Engineer: One glutamate stands out at this site: it sits in a target loop, and three binder side chains crowd around it. The target is the C-terminal domain of the chromosomal replication initiator DnaA from Bacteroidota, a protein that starts bacterial DNA replication.
Target sequence: MESLNSQSKPERATISNYLTLQKNLDEVIGKIGLCRTIELVKSFIDNSSIGVNETEKFKLIATYIIAQTIRSFDLKEDDFYTSKIREYRDARMACFHLLKRYTDCSYAKIGEAFEQKKRNILYFCQKCDEMLSIPDFYPVFTSRYKRVEDQVLLFISKLP
Starting nanobody, the first reference: QVQLQESGGGLVQAGGSLRLSCAASGNTSRILIMGWYRQAPGKEREFVASIIKVGYANYADSVKGRFTISRDNAKNTVYLQMNSLKPEDTAVYYCAVKRGGDTPDFDFDEYWGQGTQVTVSS

Predicted complex (target, then binder):
Amino acid sequence: MESLNSQSKPERATISNYLTLQKNLDEVIGKIGLCRTIELVKSFIDNSSIGVNETEKFKLIATYIIAQTIRSFDLKEDDFYTSKIREYRDARMACFHLLKRYTDCSYAKIGEAFEQKKRNILYFCQKCDEMLSIPDFYPVFTSRYKRVEDQVLLFISKLP
Amino acid sequence: QVQLQESGGGLVQAGGSLRLSCAASGNTSRILIMGWYRQAPGKEREFVASIIKVGYANYADSVKGRFTISRDNAKNTVYLQMNSLKPEDTAVYYCAVKRGGDTPDFDFDEYWGQGTQVTVSS
């Protein structure tokens, strides 16, 4: 039996993703109520759309991401910014990627905060995307990154 | 290429406070990390506190809650507010700076001050 349609896979994947989202939203609403669910989603949207004039909020989020990355990768804070050891480079890569993903800041702005050129931030973010796309080859990195990501999402959703 | 000038050291009674300052001069662009280390007589130099450009601060366990590091990025100056001082805090306090260059992100240069004496009497 031809169960597969000749239609584009993107159309079927899109419908499945929306059904999954709806199911997850219904579950959250069931646990904390509709009003609180709306508040959390709105808080995340507002806080992840950081503009030029929100320097203090950027510092707060950056500080949190740095702290959680150091913790998840089990690193010494003294060496986090400058060590050439692979585990430290991977942690900085995760940190830059999470900042780019969840602060809506440019590569240049992130680079300014760490005294790195924007092309270096771009390189690390692209490398991070590559590693996350093949998690079976990078299981430890992917696990540590996802742990930090979960904490960052929760933190941003709870900011005022 | 970076010169560091510490100030604010001295003699103080236990329980007292001091504020250390360190001004960076010379080639001060791209300073990422500013911090304080200390060395007591007969001991190795130990980390006290550091702060990066975005304001993330790190402290040694022995000084948490008593010492506060801050920096003024416009003046390239780092401060260490030391409260509730103990005789065990007696040491030469050194300012340290890590400055980035135009090279890969792993090429930070480290600069040190000459130190300032802090003496806490009982």
With both chains numbered sequentially, that glutamate is the target's E115. What surrounds it?

Analyst: In the modelled complex, binder R30 and L32 in CDR1 pack against E115, and K53 in CDR2 forms a salt bridge with it. Nearby, CDR2 also reaches the target's helical E77 and D78, while CDR3 lies along K84, R92 and K117. Both the structures and the verdicts on binding come from computation, not from experiment.

Engineer: Start in CDR2 with N58K. N58 hydrogen-bonds to the target's E77 and D78. Is the edit likely to make the binder stickier toward the target?

Analyst: No, likely much less sticky, so the reference stays. The model finds no reliable placement for K58. A positive charge near two acids looks sensible on paper, and the contacts don't explain the predicted loss.

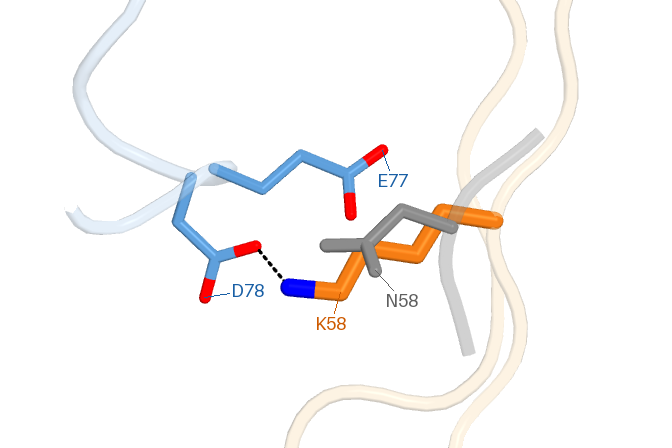
N58K in close-up, with the old side chain in gray, the new one in orange and the target's E77 and D78 in blue. Dashes in these pictures mark polar contacts in a single prediction; only those that persist from model to model count as bonds in the text.

Engineer: Next, three edits together: R30Q and I31M in CDR1, V54L in CDR2. R30 packs against the target's E115, I31 only grazes it, and V54 rests on the target's A113. Is the set a favourable change for binding?

Analyst: Unfavourable, by a wide margin in the prediction. The reference is kept. None of the three new side chains gets a trustworthy position. Q30 gives up a positive charge beside E115, which may hurt, but the variant can't divide the blame.

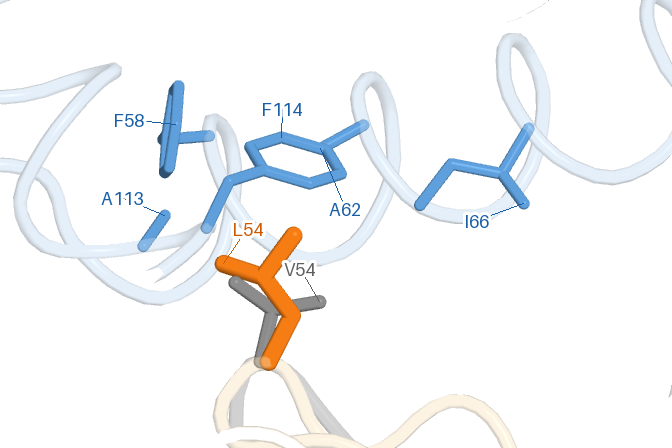
V54L in close-up, with the target's F58, A62, I66, A113 and F114.

Engineer: Thinking about D105L in CDR3. D105 makes only slight contact with the target's Q116, N120 and F124. Worth it?

Analyst: Probably not; binding is predicted to fall sharply, and the reference holds. L105 has no dependable pose. One inference is that a negative charge is useful here, with the target's R92 close by, and leucine removes it.

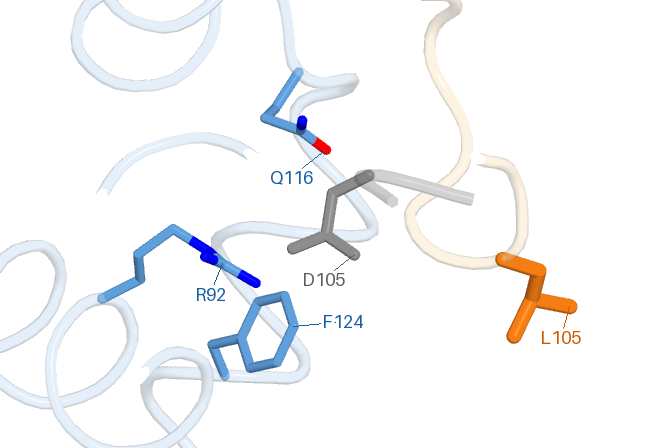
D105L laid onto the earlier design's pose, with the target's R92, Q116 and F124.

Engineer: Staying in CDR3, D107S. D107 forms a salt bridge with the target's K84. Is serine likely to make the binder stickier?

Analyst: No, likely far less sticky. The reference is unchanged. The new interface can't be read with confidence, but serine is uncharged and can't form that salt bridge, which probably accounts for some of the loss.

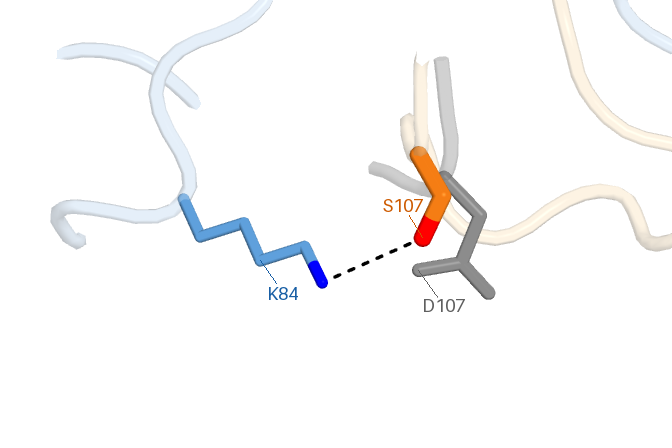
D107S in close-up, with the target's K84.

Engineer: Now a variant with L32E, K53S and D107Q. L32 packs on the target's Y81, F114 and E115, K53 pairs with E115, and D107 pairs with K84. Could you say whether this is favourable for binding?

Analyst: Unfavourable, and strongly so as predicted; the reference remains. No new contacts can be trusted. Together the edits remove both charge pairings and set a new acid near E115, a plausible reason for the drop, though each edit's share is unknown.

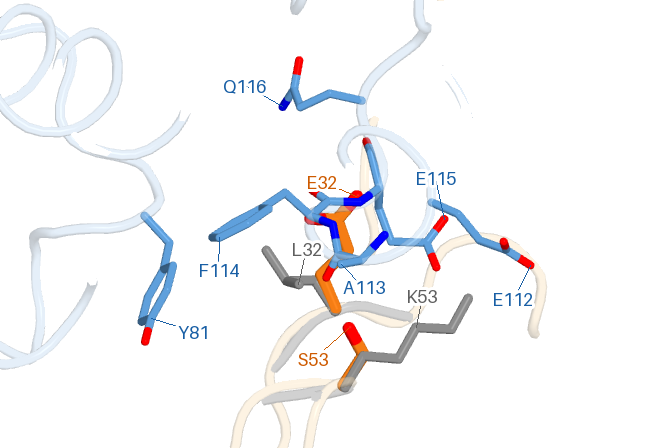
L32E and K53S laid onto the earlier design's pose, with the target's Y81, E112, A113, F114, E115 and Q116.

Engineer: Thinking about R30P on its own. The arginine packs against the target's E115 from CDR1. Worth it?

Analyst: Probably not; a large fall in binding is predicted. The reference stands. P30 isn't placed convincingly. Proline has no charge to offer E115, which likely matters.

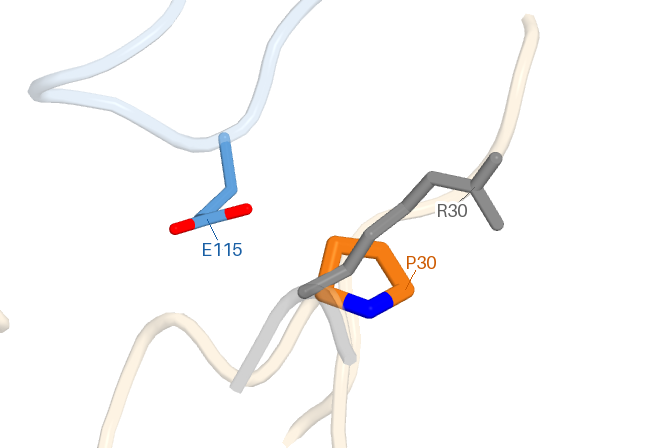
R30P in close-up, with the target's E115.

Engineer: Another triple: Y56R and N58S in CDR2, D105K in CDR3. Y56 packs on the target's T63, I66, A67 and E77 and hydrogen-bonds to E77. N58 bonds to E77 and D78, and D105 lies lightly against Q116, N120 and F124. Likely stickier?

Analyst: No, likely much less sticky, so the reference carries on. The model offers no firm pose for any of the three. D105K reverses a charge near the target's R92, which could be costly, but nothing here separates it from the other two edits.

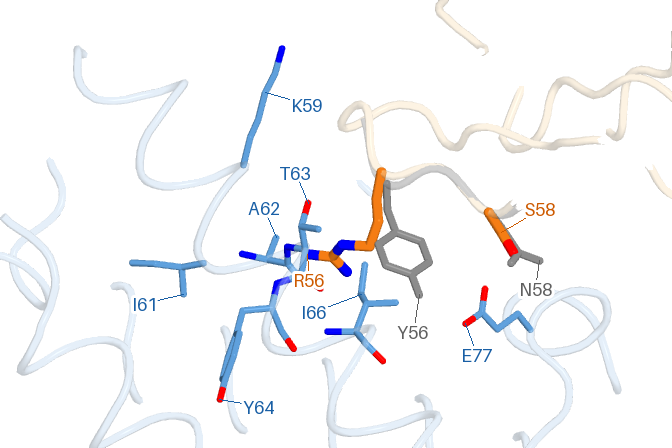
Y56R and N58S laid onto the earlier design's pose, with target residues including K59, A62, T63, I66 and E77.

Engineer: Then Y56N alone, at that same tyrosine over T63, I66, A67 and E77. Is it a favourable change?

Analyst: Unfavourable; predicted binding is plainly worse, though the drop is smaller than the earlier ones. The reference stays. N56 has no settled position. Asparagine is much smaller than tyrosine, so it probably covers less of this patch.

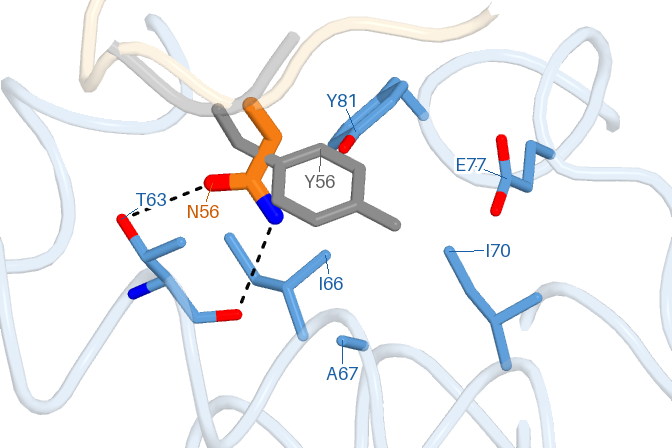
Y56N in close-up, with the target's T63, I66, A67, I70, E77 and Y81.

Engineer: Thinking about V54I in CDR2. The valine packs on the target's A113. Worth it?

Analyst: Probably, yes. A clear gain in binding is predicted, and this variant becomes the reference. I54 still packs on A113. The listed contact is the same, so the likely reason is modest: isoleucine is slightly larger and just as greasy, which suits a nonpolar neighbor.

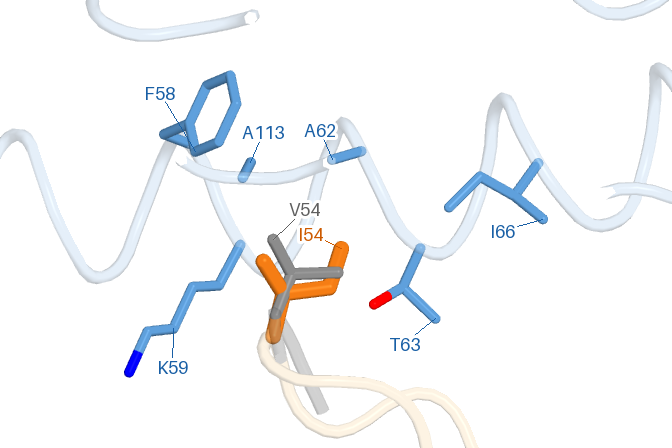
V54I in close-up, with the target's F58, K59, A62, T63, I66 and A113.

Engineer: From that new reference, Y56K. The tyrosine still packs on the target's T63, I66 and A67 and hydrogen-bonds to E77. Is lysine likely to make the binder stickier?

Analyst: Yes, likely stickier, by a clear step, and Y56K joins V54I in the reference. K56 keeps the packing on T63, I66 and A67 and forms a salt bridge with E77. Elsewhere, binder F108 gains contact with the target's E115 while L32 loses Y81. The lysine probably helps by pairing opposite charges without giving up the packing.

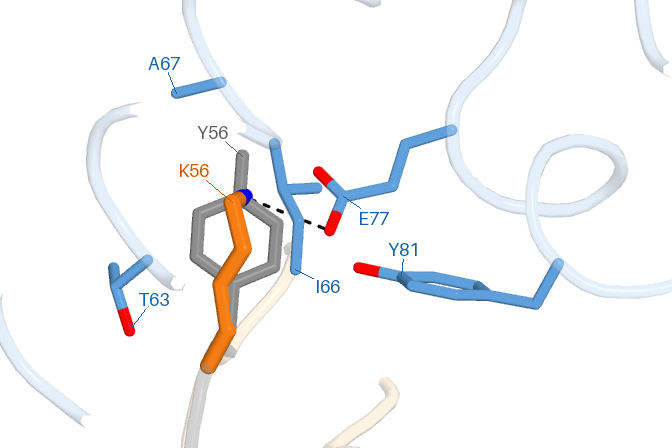
Y56K in close-up, with the target's T63, I66, A67, E77 and Y81.

Engineer: Back to CDR1 for I31Q. I31 has only a marginal contact with the target's E115. Could you say whether the edit is favourable?

Analyst: Unfavourable, with a large predicted loss, so the reference is kept. Q31 has the same marginal contact with E115 as before. The contacts give no reason for so big a drop.

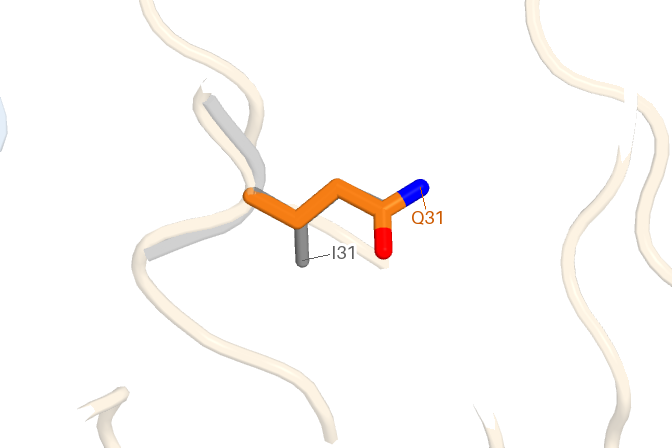
I31Q in close-up, where no target residue is close enough to be drawn.

Engineer: Thinking about R30E, I54P and N58S together. R30 packs on the target's E115, I54 on A62 and A113, and N58 on E77. Worth it?

Analyst: Probably not; binding is predicted to fall a long way. The reference is untouched. None of the new side chains is reliably placed. E30 would put a negative charge next to the negative E115, a likely problem, but the proline and serine may contribute too.

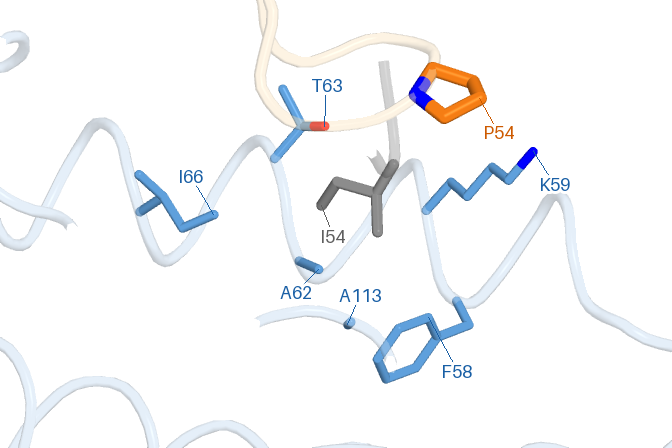
I54P laid onto the earlier design's pose, with the target's F58, K59, A62, T63, I66 and A113.

Engineer: What about K56F? The lysine packs on the target's T63, I66 and A67 and holds the salt bridge with E77. Likely stickier with an aromatic ring?

Analyst: No, likely far less sticky; K56 stays in the reference. F56 still packs on T63, I66 and A67, but the salt bridge is gone, and binder F108 loses its contact with E115. Greasy packing alone seems not to be enough beside E77.

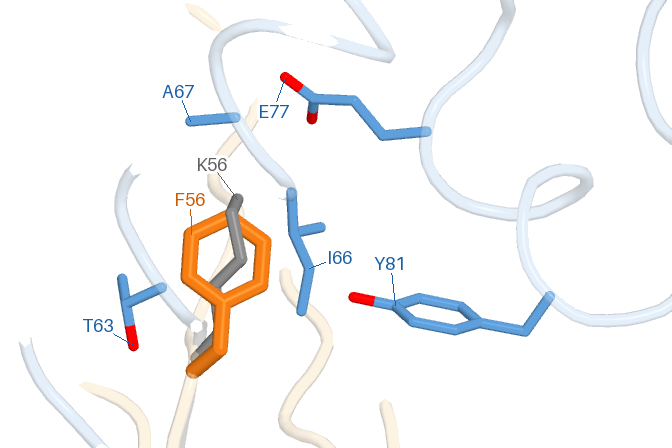
K56F in close-up, with the target's T63, I66, A67, E77 and Y81.

Engineer: Then R30E by itself, with R30 packed against the target's E115. Is it a favourable change for binding?

Analyst: Unfavourable, again by a large predicted margin, and the reference stays. E30 has no clear pose. Repulsion between two negative charges is the likely cause. This shows that R30E is harmful alone, though not what I54P or N58S does.

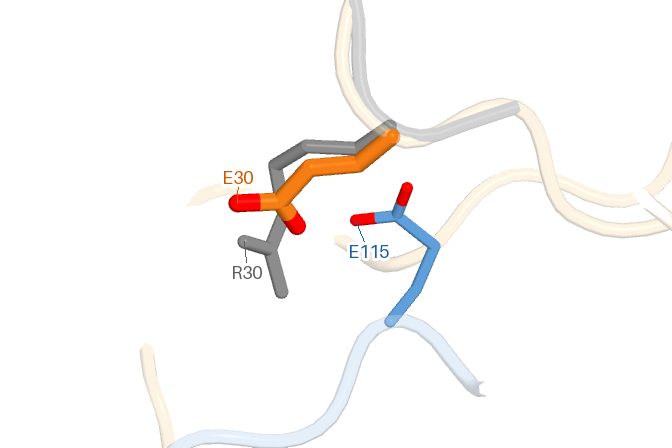
R30E laid onto the earlier design's pose, with the target's E115.

Engineer: Thinking about D105E in CDR3. In the current reference, D105 just brushes the target's N120. Worth it?

Analyst: Not for binding; no real change is expected, so the reference keeps D105. E105 packs on the target's F124, while binder F106 loses its own contact there. That swap may roughly cancel out, and the negative charge is kept.

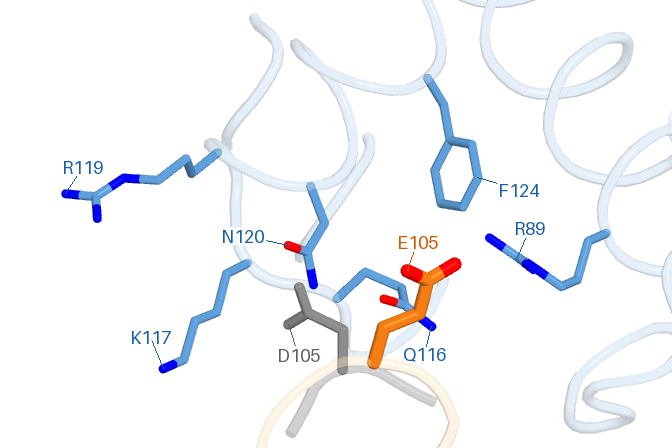
D105E in close-up, with the target's R89, Q116, K117, R119, N120 and F124.

Engineer: Three CDR3 edits: K98R, G100A and P104I. K98 has a faint contact with the target's D78 and T82, while G100 and P104 have no steady contact. Is the set likely to make the binder stickier?

Analyst: Yes, likely stickier, by a clear step, and all three edits enter the reference. R98 now forms a salt bridge with D78, hydrogen-bonds to D78's backbone and to T82, and packs on T82. A100 only skims E115, and I104 has no steady contact. The new R98 contacts are the most visible candidate for the gain, but the edits aren't tested apart.

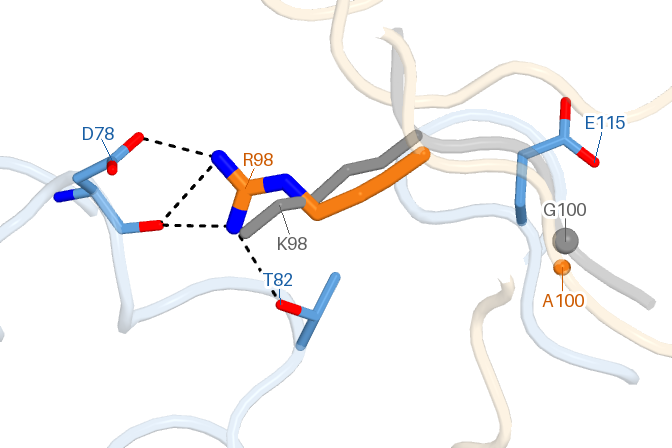
K98R and G100A in close-up, with the target's D78, T82 and E115.

Engineer: Where does that leave the design?

Analyst: This last reference is the overall best, predicted to bind far better than the start. It carries V54I, Y56K, K98R, G100A and P104I.
Final sequence: QVQLQESGGGLVQAGGSLRLSCAASGNTSRILIMGWYRQAPGKEREFVASIIKIGKANYADSVKGRFTISRDNAKNTVYLQMNSLKPEDTAVYYCAVRRAGDTIDFDFDEYWGQGTQVTVSS

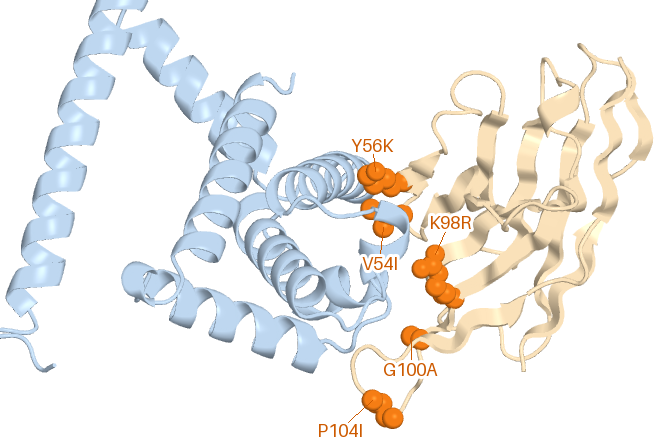
The whole final complex, with the target in pale blue, the binder in pale orange and the side chains that differ from the start as orange spheres.

Engineer: So what does this target want from a binder?

Analyst: The predictions favor matching its charges while covering its greasy patches. Near E115, keep R30 positive: proline and glutamate are both predicted to be very costly there. K53 also pairs with E115, but its replacement is tried only alongside other edits.

In CDR2, position 56 wants a side chain that covers T63, I66 and A67 and also pairs with E77. Lysine does both, asparagine is probably too small, and phenylalanine lacks the charge. Position 54 favors isoleucine against A62 and A113; leucine and proline appear only in losing combinations, so their own effects are open.

In CDR3, D107 should stay acidic for K84, since serine alone is predicted to be very harmful. Position 105 tolerates aspartate or glutamate, but leucine is predicted to do badly. Arginine at 98 looks promising against D78 and T82, with the doubt that it arrives with two other edits.

Avoid placing acids against E115 or removing the acid that faces K84. Leave I31 and N58 alone as well: I31Q and N58K are both predicted to be very costly, for reasons the contacts don't show. N58K is also a warning that adding a positive charge near E77 and D78 doesn't help at every position.